The target is a twin-arginine translocation pathway signal protein from Bacteroidota.

Target sequence: MDRRELLKMIALLTGGAMIGADVLLTGCSPKKGAKQTLFTKQDQDFLDEVADTILPDTAKSPGAKAAKVGAFMTVIVEDCYEEKDQKVFKEGIIQLDAACKKMHGTDFLKASSPQRLSLLLALDKAAKVHQANKGDLPSHYFTMMKQLAFFGYFTSEIGATKAMRYVAAPGRFEGSVPYKKGDKSWA

Starting minibinder: SEDLEAKEIRKRMKYMKRLKKEGKVDEEQQEMFKELLDWFMKLLRKRFSKKNIKKIEKIKEEILQ

Predicted complex (target, then binder):
């Protein structure tokens, strides 16, 4: 069962919250601790692997996966993004995996570290073109993932206690790390 | 609730403030923090009350000073 079929199946089991979501799952519940969710555990695991490719473990610091940044992304997208941006991000998970299949013939989760990195570098290049021309359109989904990965990492206990400038300094994803004054390619 | 979400956001931002105060942030990372925080505030201003935004913005200012 591929990821898209799994997401569709989960949406059906939860009353259709994943795509074209009715307000039922996002509606107010008086039950304390009850949480509407647009994302599955599989989505969180997928996003952890995306974030791991952006901010990997180094000899000096654990990376974004150890900081559980995938879960952080899903919480912020669900709670803080407008619906149109939520849609872009959710579709972006599917589009990233499809792009991996097209580029490397394999799912992202099954891809090697070099394959994952080459894919995300290509997506970053495409995201920069989109951001430069976006006007009032939503951000590119990979720009969203980069923003959330970096913010989630540097607001985590692991990122704050273990992060060294070496982790944040390498600019393998140009325009998202590191930021330089006057650089407009990221926003 | 919005107040609980805002509190969790402030708790997370205090980790970034701690990283800054401990001298583990160079000039490039400081500029990255400014960009991330400016972006994050734009996101929150559309969702959170002015009261909660004011509290979050105070922590942002402390990080960037």
């Amino acid at each position: 069962m591929d990821r898209r079929e799994l997401l569709k199946m989960i949406a059906l089991l939860t009353g259709g919250a994943m795509i074209g979501a009715d307000v039922l799952l996002t509606g107010c519940s008086p039950k304390k601790g009850a949480k509407q969710t647009l994302f599955t555990k599989q989505d969180q695991d997928f996003l952890d692997e995306v974030a791991d490719t952006i901010l990997p473990d180094t000899a000096k610091s654990p990376g974004a996966k150890a900081a559980k940044v995938g879960a952080f992304m899903t919480v912020i997208v669900e709670d803080c993004y407008e619906e149109k941006d939520q849609k872009v991000f959710k579709e972006g998970i599917i589009q990233l995996d499809a792009a991996c299949k097209k580029m490397h013939g394999t799912d992202f989760l099954k891809a090697s570290s070099p394959q994952r990195l080459s894919l995300l570098l290509a997506l970053d290049k495409a995201a920069k073109v989109h951001q430069a021309n976006k006007g009032d359109l939503p951000s590119h989904y990979f720009t969203m993932m980069k923003q959330l990965a970096f913010f989630g990492y540097f607001t985590s206990e692991i990122g704050a206690t273990k992060a060294m400038r070496y982790v944040a300094a390498p600019g393998r994803f140009e325009g998202s790390v590191p930021y330089k004054k006057g650089d407009k390619s990221w926003a | 609730s919005e107040d609980l979400e805002a509190k969790e956001i402030r708790k997370r931002m205090k980790y970034m403030k701690r990283l800054k105060k401990e001298g583990k942030v160079d000039e490039e990372q400081q500029e990255m923090f400014k960009e991330l925080l400016d972006w994050f505030m734009k996101l929150l201003r559309k969702r959170f009350s002015k009261k909660n935004i004011k509290k979050i913005e105070k922590i942002k200012e402390e990080i960037l000073q």

Every structure and every effect on binding described here is computed, not measured.

## Mutant 1: M16L/V25Y

Binder Met16, in helix 1, rests against target Phe151, Phe154 and Thr155, while Val25, in the following loop, has no steady partner. By the model, this mutant is far less likely to bind than the start, which remains the running best. No reliable pose emerges, so contacts cannot tell us which substitution is responsible.

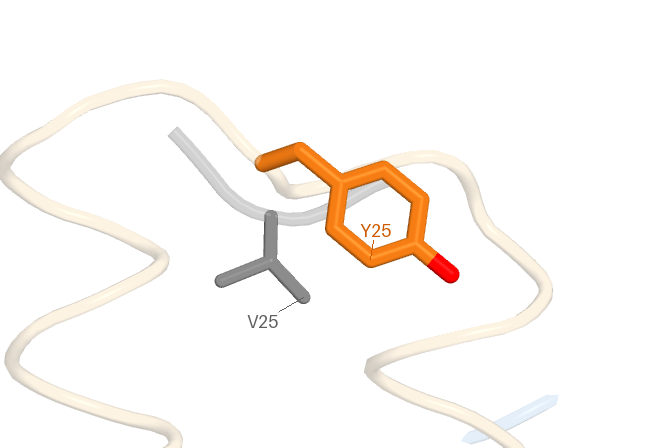
V25Y on the starting pose, with the old side chain gray and the new one orange; target residues, blue in other close-ups, are too distant to draw. Each close-up shows one of several predicted models, with close polar atoms joined by dashes; the text goes by what most predictions agree on, which may be fewer bonds.

## Mutant 2: E22P/F33M

Binder Glu22 grazes target Ala160, and Phe33, in helix 2, lies against target Phe154. Predicted binding becomes much less likely, and both substitutions are dropped. The model cannot place the binder with confidence. Proline may disturb helix 1, or methionine may be a poor replacement for an aromatic contact.

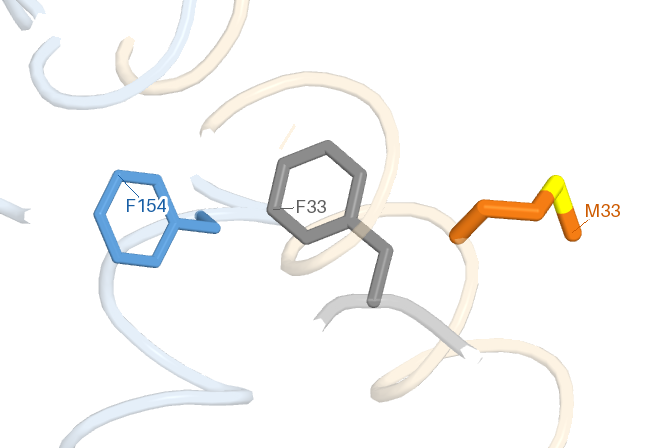
F33M laid onto the starting pose, beside target Phe154.

## Mutant 3: E5L/E8D/L36M

Binder Glu5 sits near the like charge of target Asp79, Glu8 has no steady contact, and Leu36 meets target Phe150, Phe151 and Trp186. The model finds this mutant more likely to bind, and it becomes the running best.

In a shifted pose, Leu5 lies against target Val75 and Asp79, Met36 keeps target Phe151 and Trp186, and Asp8 stays unengaged. Binder Met16 loses both target phenylalanines. Trading charge repulsion for nonpolar packing at position 5 is a plausible reason for the gain, though no substitution is isolated.

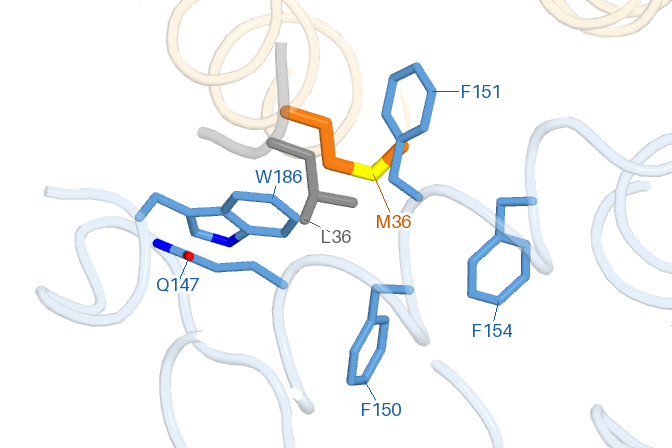
L36M among target Gln147, Phe150, Phe151, Phe154 and Trp186.

## Mutant 4: R12Y/Q29L/M32F

Binder Arg12 lies against target Phe72 and hydrogen-bonds to Thr155 and the Gly152 backbone. Binder Gln29 bonds to the target backbone at Met164 and Val167, and Met32 touches target Phe154, Met164 and Tyr179. The mutant is far less likely to bind in the model and is set aside. There is no dependable pose, but I suspect the loss of two hydrogen-bonding anchors.

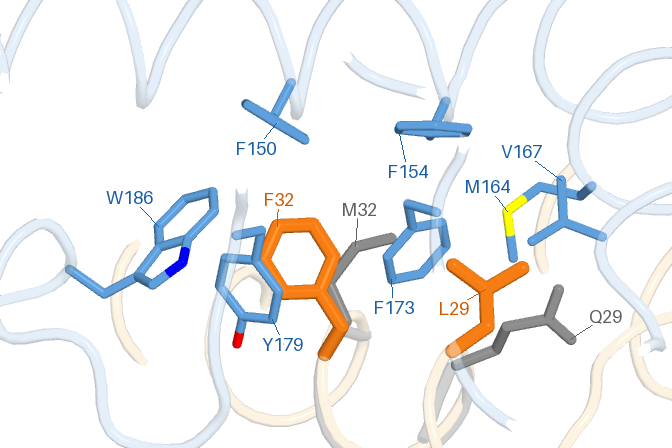
M32F and Q29L laid onto the earlier pose, with target residues including Phe154, Met164, Val167 and Tyr179.

## Mutant 5: M16L

In the running best, binder Met16 leans only on target Thr155. Leucine here makes binding more likely, by the model, and is carried forward.

Leu16 merely brushes target Phe154, Thr155 and Ala160, but binder Leu5 gains target Ile76 and binder Leu19 regains target Ala160. The shorter, helix-friendly side chain may let helix 1 settle better. This casts suspicion on V25Y in mutant 1, although the background has since changed.

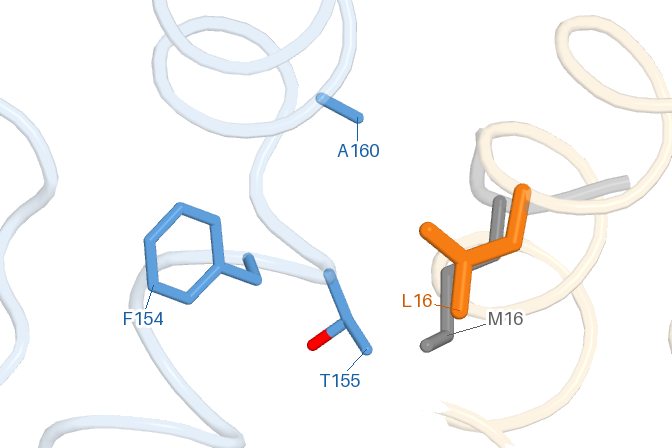
M16L beside target Phe154, Thr155 and Ala160.

## Mutant 6: R12E/L19I/E22R

Binder Arg12 bonds to target Gly152 and Thr155, Leu19 touches target Ala160 and Met164, and Glu22 now forms a salt bridge with target Arg165. The computed likelihood of binding falls sharply, so the running best stands. No trustworthy pose results. Glutamate cannot donate arginine's hydrogen bonds, and Arg22 would face a like charge; either could contribute.

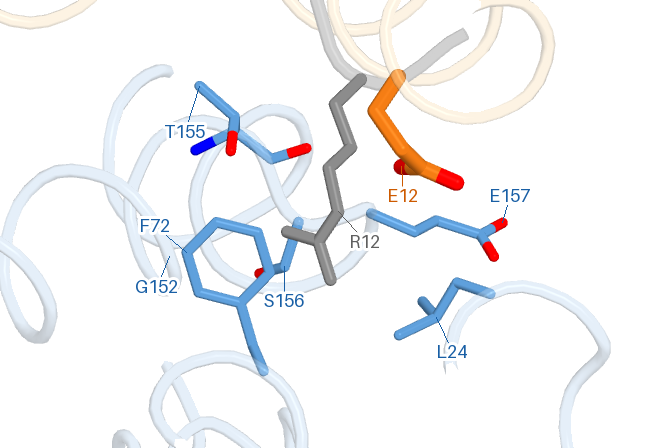
R12E laid onto the earlier pose, with target residues including Phe72, Gly152, Thr155 and Glu157.

## Mutant 7: E2A/L19F

Binder Glu2 has no steady partner, while Leu19 sits on target Ala160 and Met164. This pair is less likely to bind, by the model, and is not kept. Phe19 retains only target Met164, and binder Gln29, Met32 and Phe48 lose their packing against target Met164, Phe154 and Cys80, respectively. The ring may be too bulky here, though E2A could also matter.

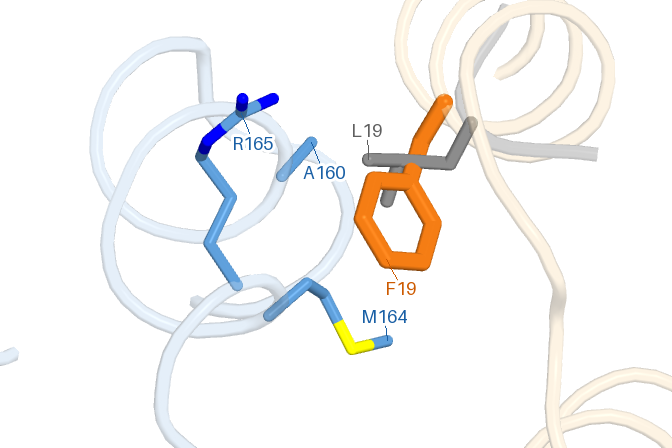
L19F beside target Ala160, Met164 and Arg165.

## Mutant 8: S1N/E2F

Neither Ser1 nor Glu2, at the binder's N terminus, steadily touches the target. The model makes this mutant much less likely to bind, and it is discarded. The new residues find no steady partners either, yet the pose shifts: binder Leu5 leaves target Val75 and Ile76, and Leu19 leaves target Ala160. Local contacts do not explain the movement.

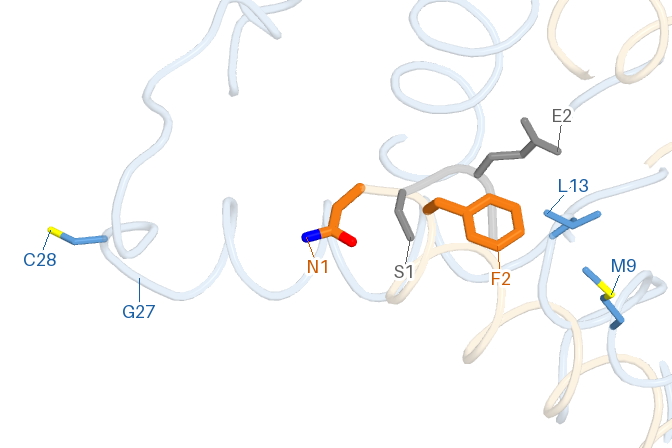
S1N and E2F with target Met9, Leu13, Gly27 and Cys28.

## Mutant 9: R12Y/K24M/F48H

Binder Arg12 engages target Phe72, Gly152 and Thr155, Lys24 lies near the like charge of target Arg165, and Phe48 rests on target Cys80. Binding is predicted to be far less likely, leaving the running best in place.

The binder adopts a different pose, with Tyr12 on target Leu12, Met24 unengaged and His48 grazing target Thr58 and Lys60. Each mutant lacking Arg12 has fared badly, which suggests it anchors the pose, although it never changes alone.

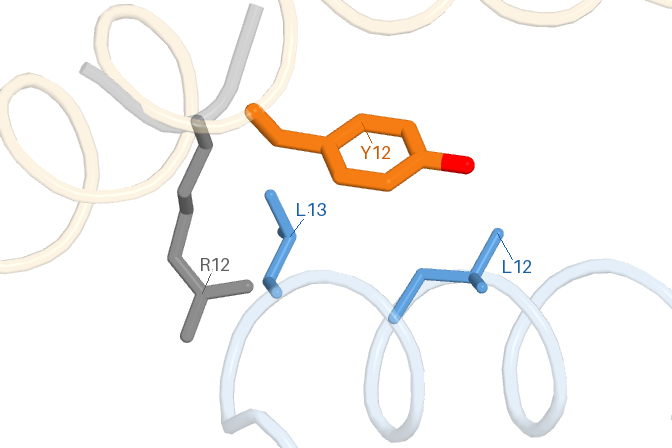
R12Y near target Leu12 and Leu13, with the old binder laid onto the new pose.

## Mutant 10: E31Y

Binder Glu31 lies against target Lys181. With tyrosine, the design is about as likely to bind in the model, so the running best keeps glutamate. Tyr31 spreads over target Pro178 and Lys180 through Asp183, bonding to the Asp183 backbone. Meanwhile, binder Glu35 loses hydrogen bonds to target Tyr179 and Gly182, so gains and losses may cancel.

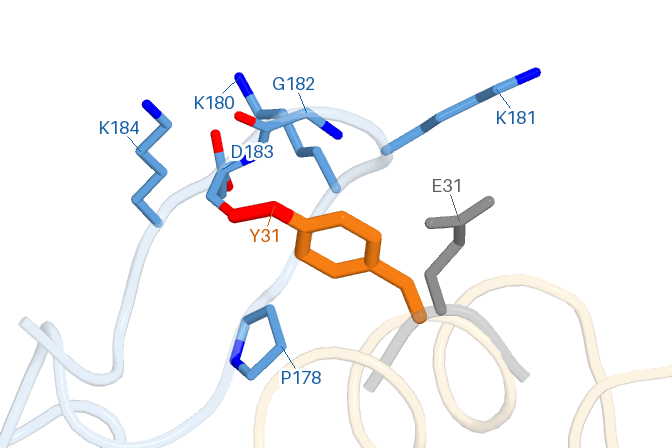
E31Y against target Pro178 and Lys180 through Lys184.

## Mutant 11: L16P/M32F/M36L

Binder Leu16 brushes target Phe154, Thr155 and Ala160, Met32 touches target Phe154, and Met36 meets target Phe151 and Trp186. The modelled chance of binding drops steeply, and nothing is retained.

Phe32 and Leu36 both reach more of the target's aromatic surface, but the pose shifts. Pro16 has no steady contact, and binder Leu5 and Leu19 lose packing. Proline probably distorts helix 1, at a cost that extra contacts on helix 2 cannot repay.

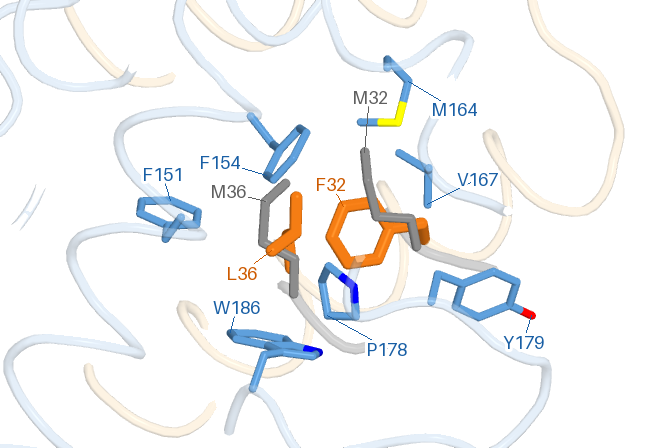
M32F and M36L near target Phe151, Phe154, Tyr179 and Trp186, with the old binder laid onto the new pose.

## Mutant 12: L5I

Binder Leu5 contacts target Val75, Ile76 and Asp79. Isoleucine leaves the predicted likelihood of binding essentially unchanged, and leucine stays. Ile5 keeps target Val75 and Asp79 without Ile76, suggesting that either nonpolar shape will serve.

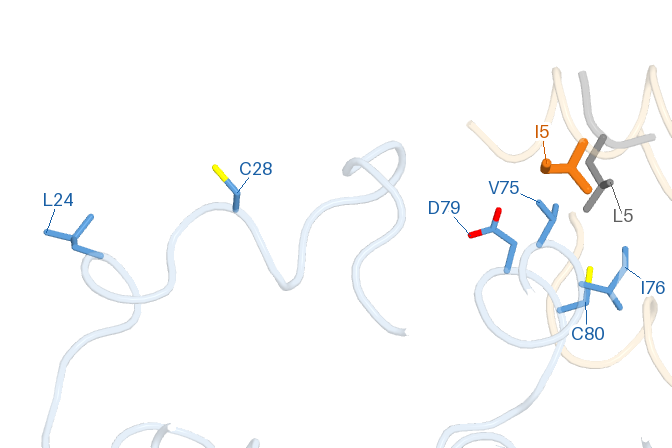
L5I with target residues including Val75, Ile76 and Asp79.

## Mutant 13: D26T/M32L/M36E

Binder Asp26 skims target Ala168, Met32 sits on target Phe154, and Met36 on target Phe151 and Trp186. By the model, this mutant is far less likely to bind than the running best and goes no further. Thr26 keeps the light contact, Leu32 has no steady partner, and Glu36 only grazes target Gln147 and Phe151. Placing a carboxylate against an aromatic patch is probably costly, and the lost packing at position 32 may add to that.

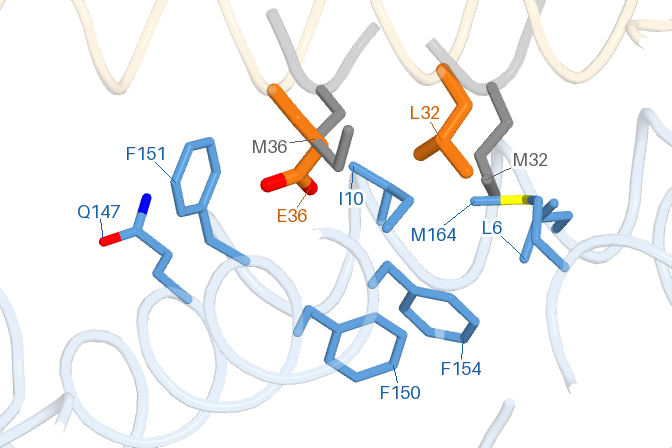
M32L and M36E with target residues including Gln147, Phe150, Phe151 and Phe154.

## Mutant 14: L19G/E28A

Binder Leu19 touches target Ala160 and Met164, while Glu28 has no steady contact. The pair is more likely to bind, by the model, and becomes the running best.

Gly19 scarcely reaches leucine's partners, but Ala28 settles against target Tyr179. Binder Val25 gains target Met164 and Glu27 forms a salt bridge with target Lys181, while some packing elsewhere is lost. Smaller side chains may allow a closer approach, though neither substitution can take the credit alone.

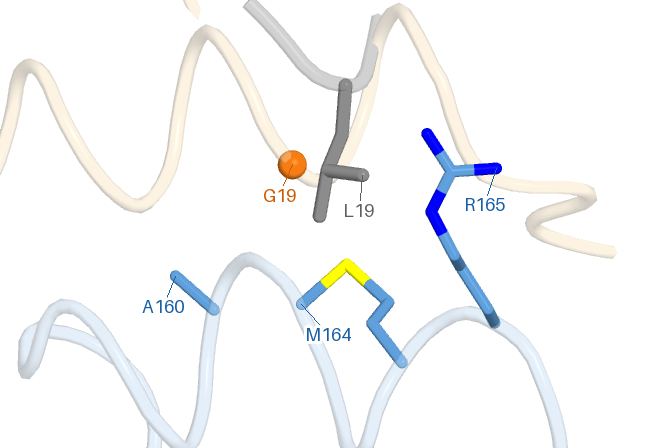
L19G beside target Ala160, Met164 and Arg165.

## Mutant 15: E22Q/L37R/L43D

Binder Glu22 pairs with target Arg165, Leu37 lightly touches target Phe151, and Leu43 rests on target Cys80 and Tyr81. The model rates binding much less likely, and the running best is unchanged. With no reliable pose, I can only infer that removing a salt bridge and putting charges beside nonpolar surfaces is unfavorable.

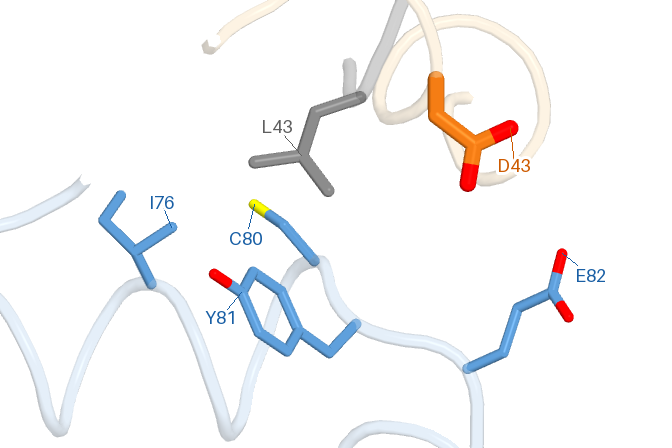
L43D laid onto the earlier pose, near target Ile76, Cys80, Tyr81 and Glu82.

## What the predictions favor

The overall best is mutant 14, which carries E5L/E8D/M16L/L19G/E28A/L36M. Its interface is confidently modelled, and it is predicted to be far more likely to bind than the start.

Final sequence: SEDLLAKDIRKRMKYLKRGKKEGKVDEAQQEMFKEMLDWFMKLLRKRFSKKNIKKIEKIKEEILQ

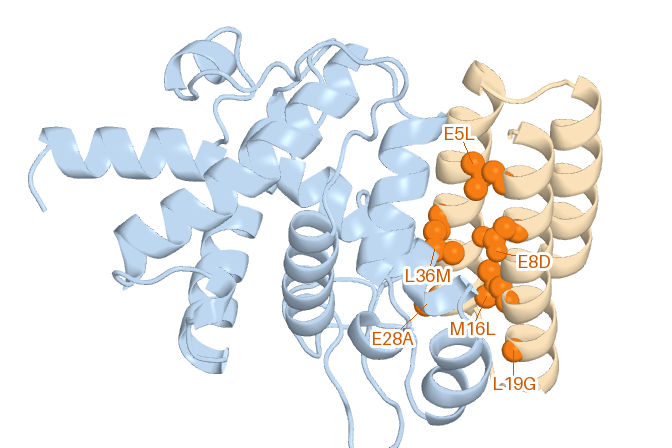
The final complex, with the target pale blue, the binder pale orange and side chains that differ from the start as orange spheres.

The predictions favor a hydrophobic face on binder helix 2. Met32, Phe33, Met36, Trp39 and Phe40 together cover target Phe151, Phe154, Tyr179 and Trp186, while binder Leu43 and Phe48 meet target Cys80. The case for Trp39 and Phe40 rests on contacts alone, since neither is substituted.

On binder helix 1, they favor Arg12 for its hydrogen bonds to target Gly152 and Thr155, leucine at 16, and leucine or isoleucine at 5, opposite target Asp79. Small residues at binder positions 19 and 28 are favored as a pair. Around the rim, binder Glu22, Glu27 and Lys46 complement target Arg165, Lys181 and Glu82, respectively.

The warnings come from combined substitutions, so each is tentative. The predictions argue against replacing binder Arg12, putting proline in helix 1, adding charge at 36, 37 or 43, and placing bulky aromatic rings at 2, 19 or 25.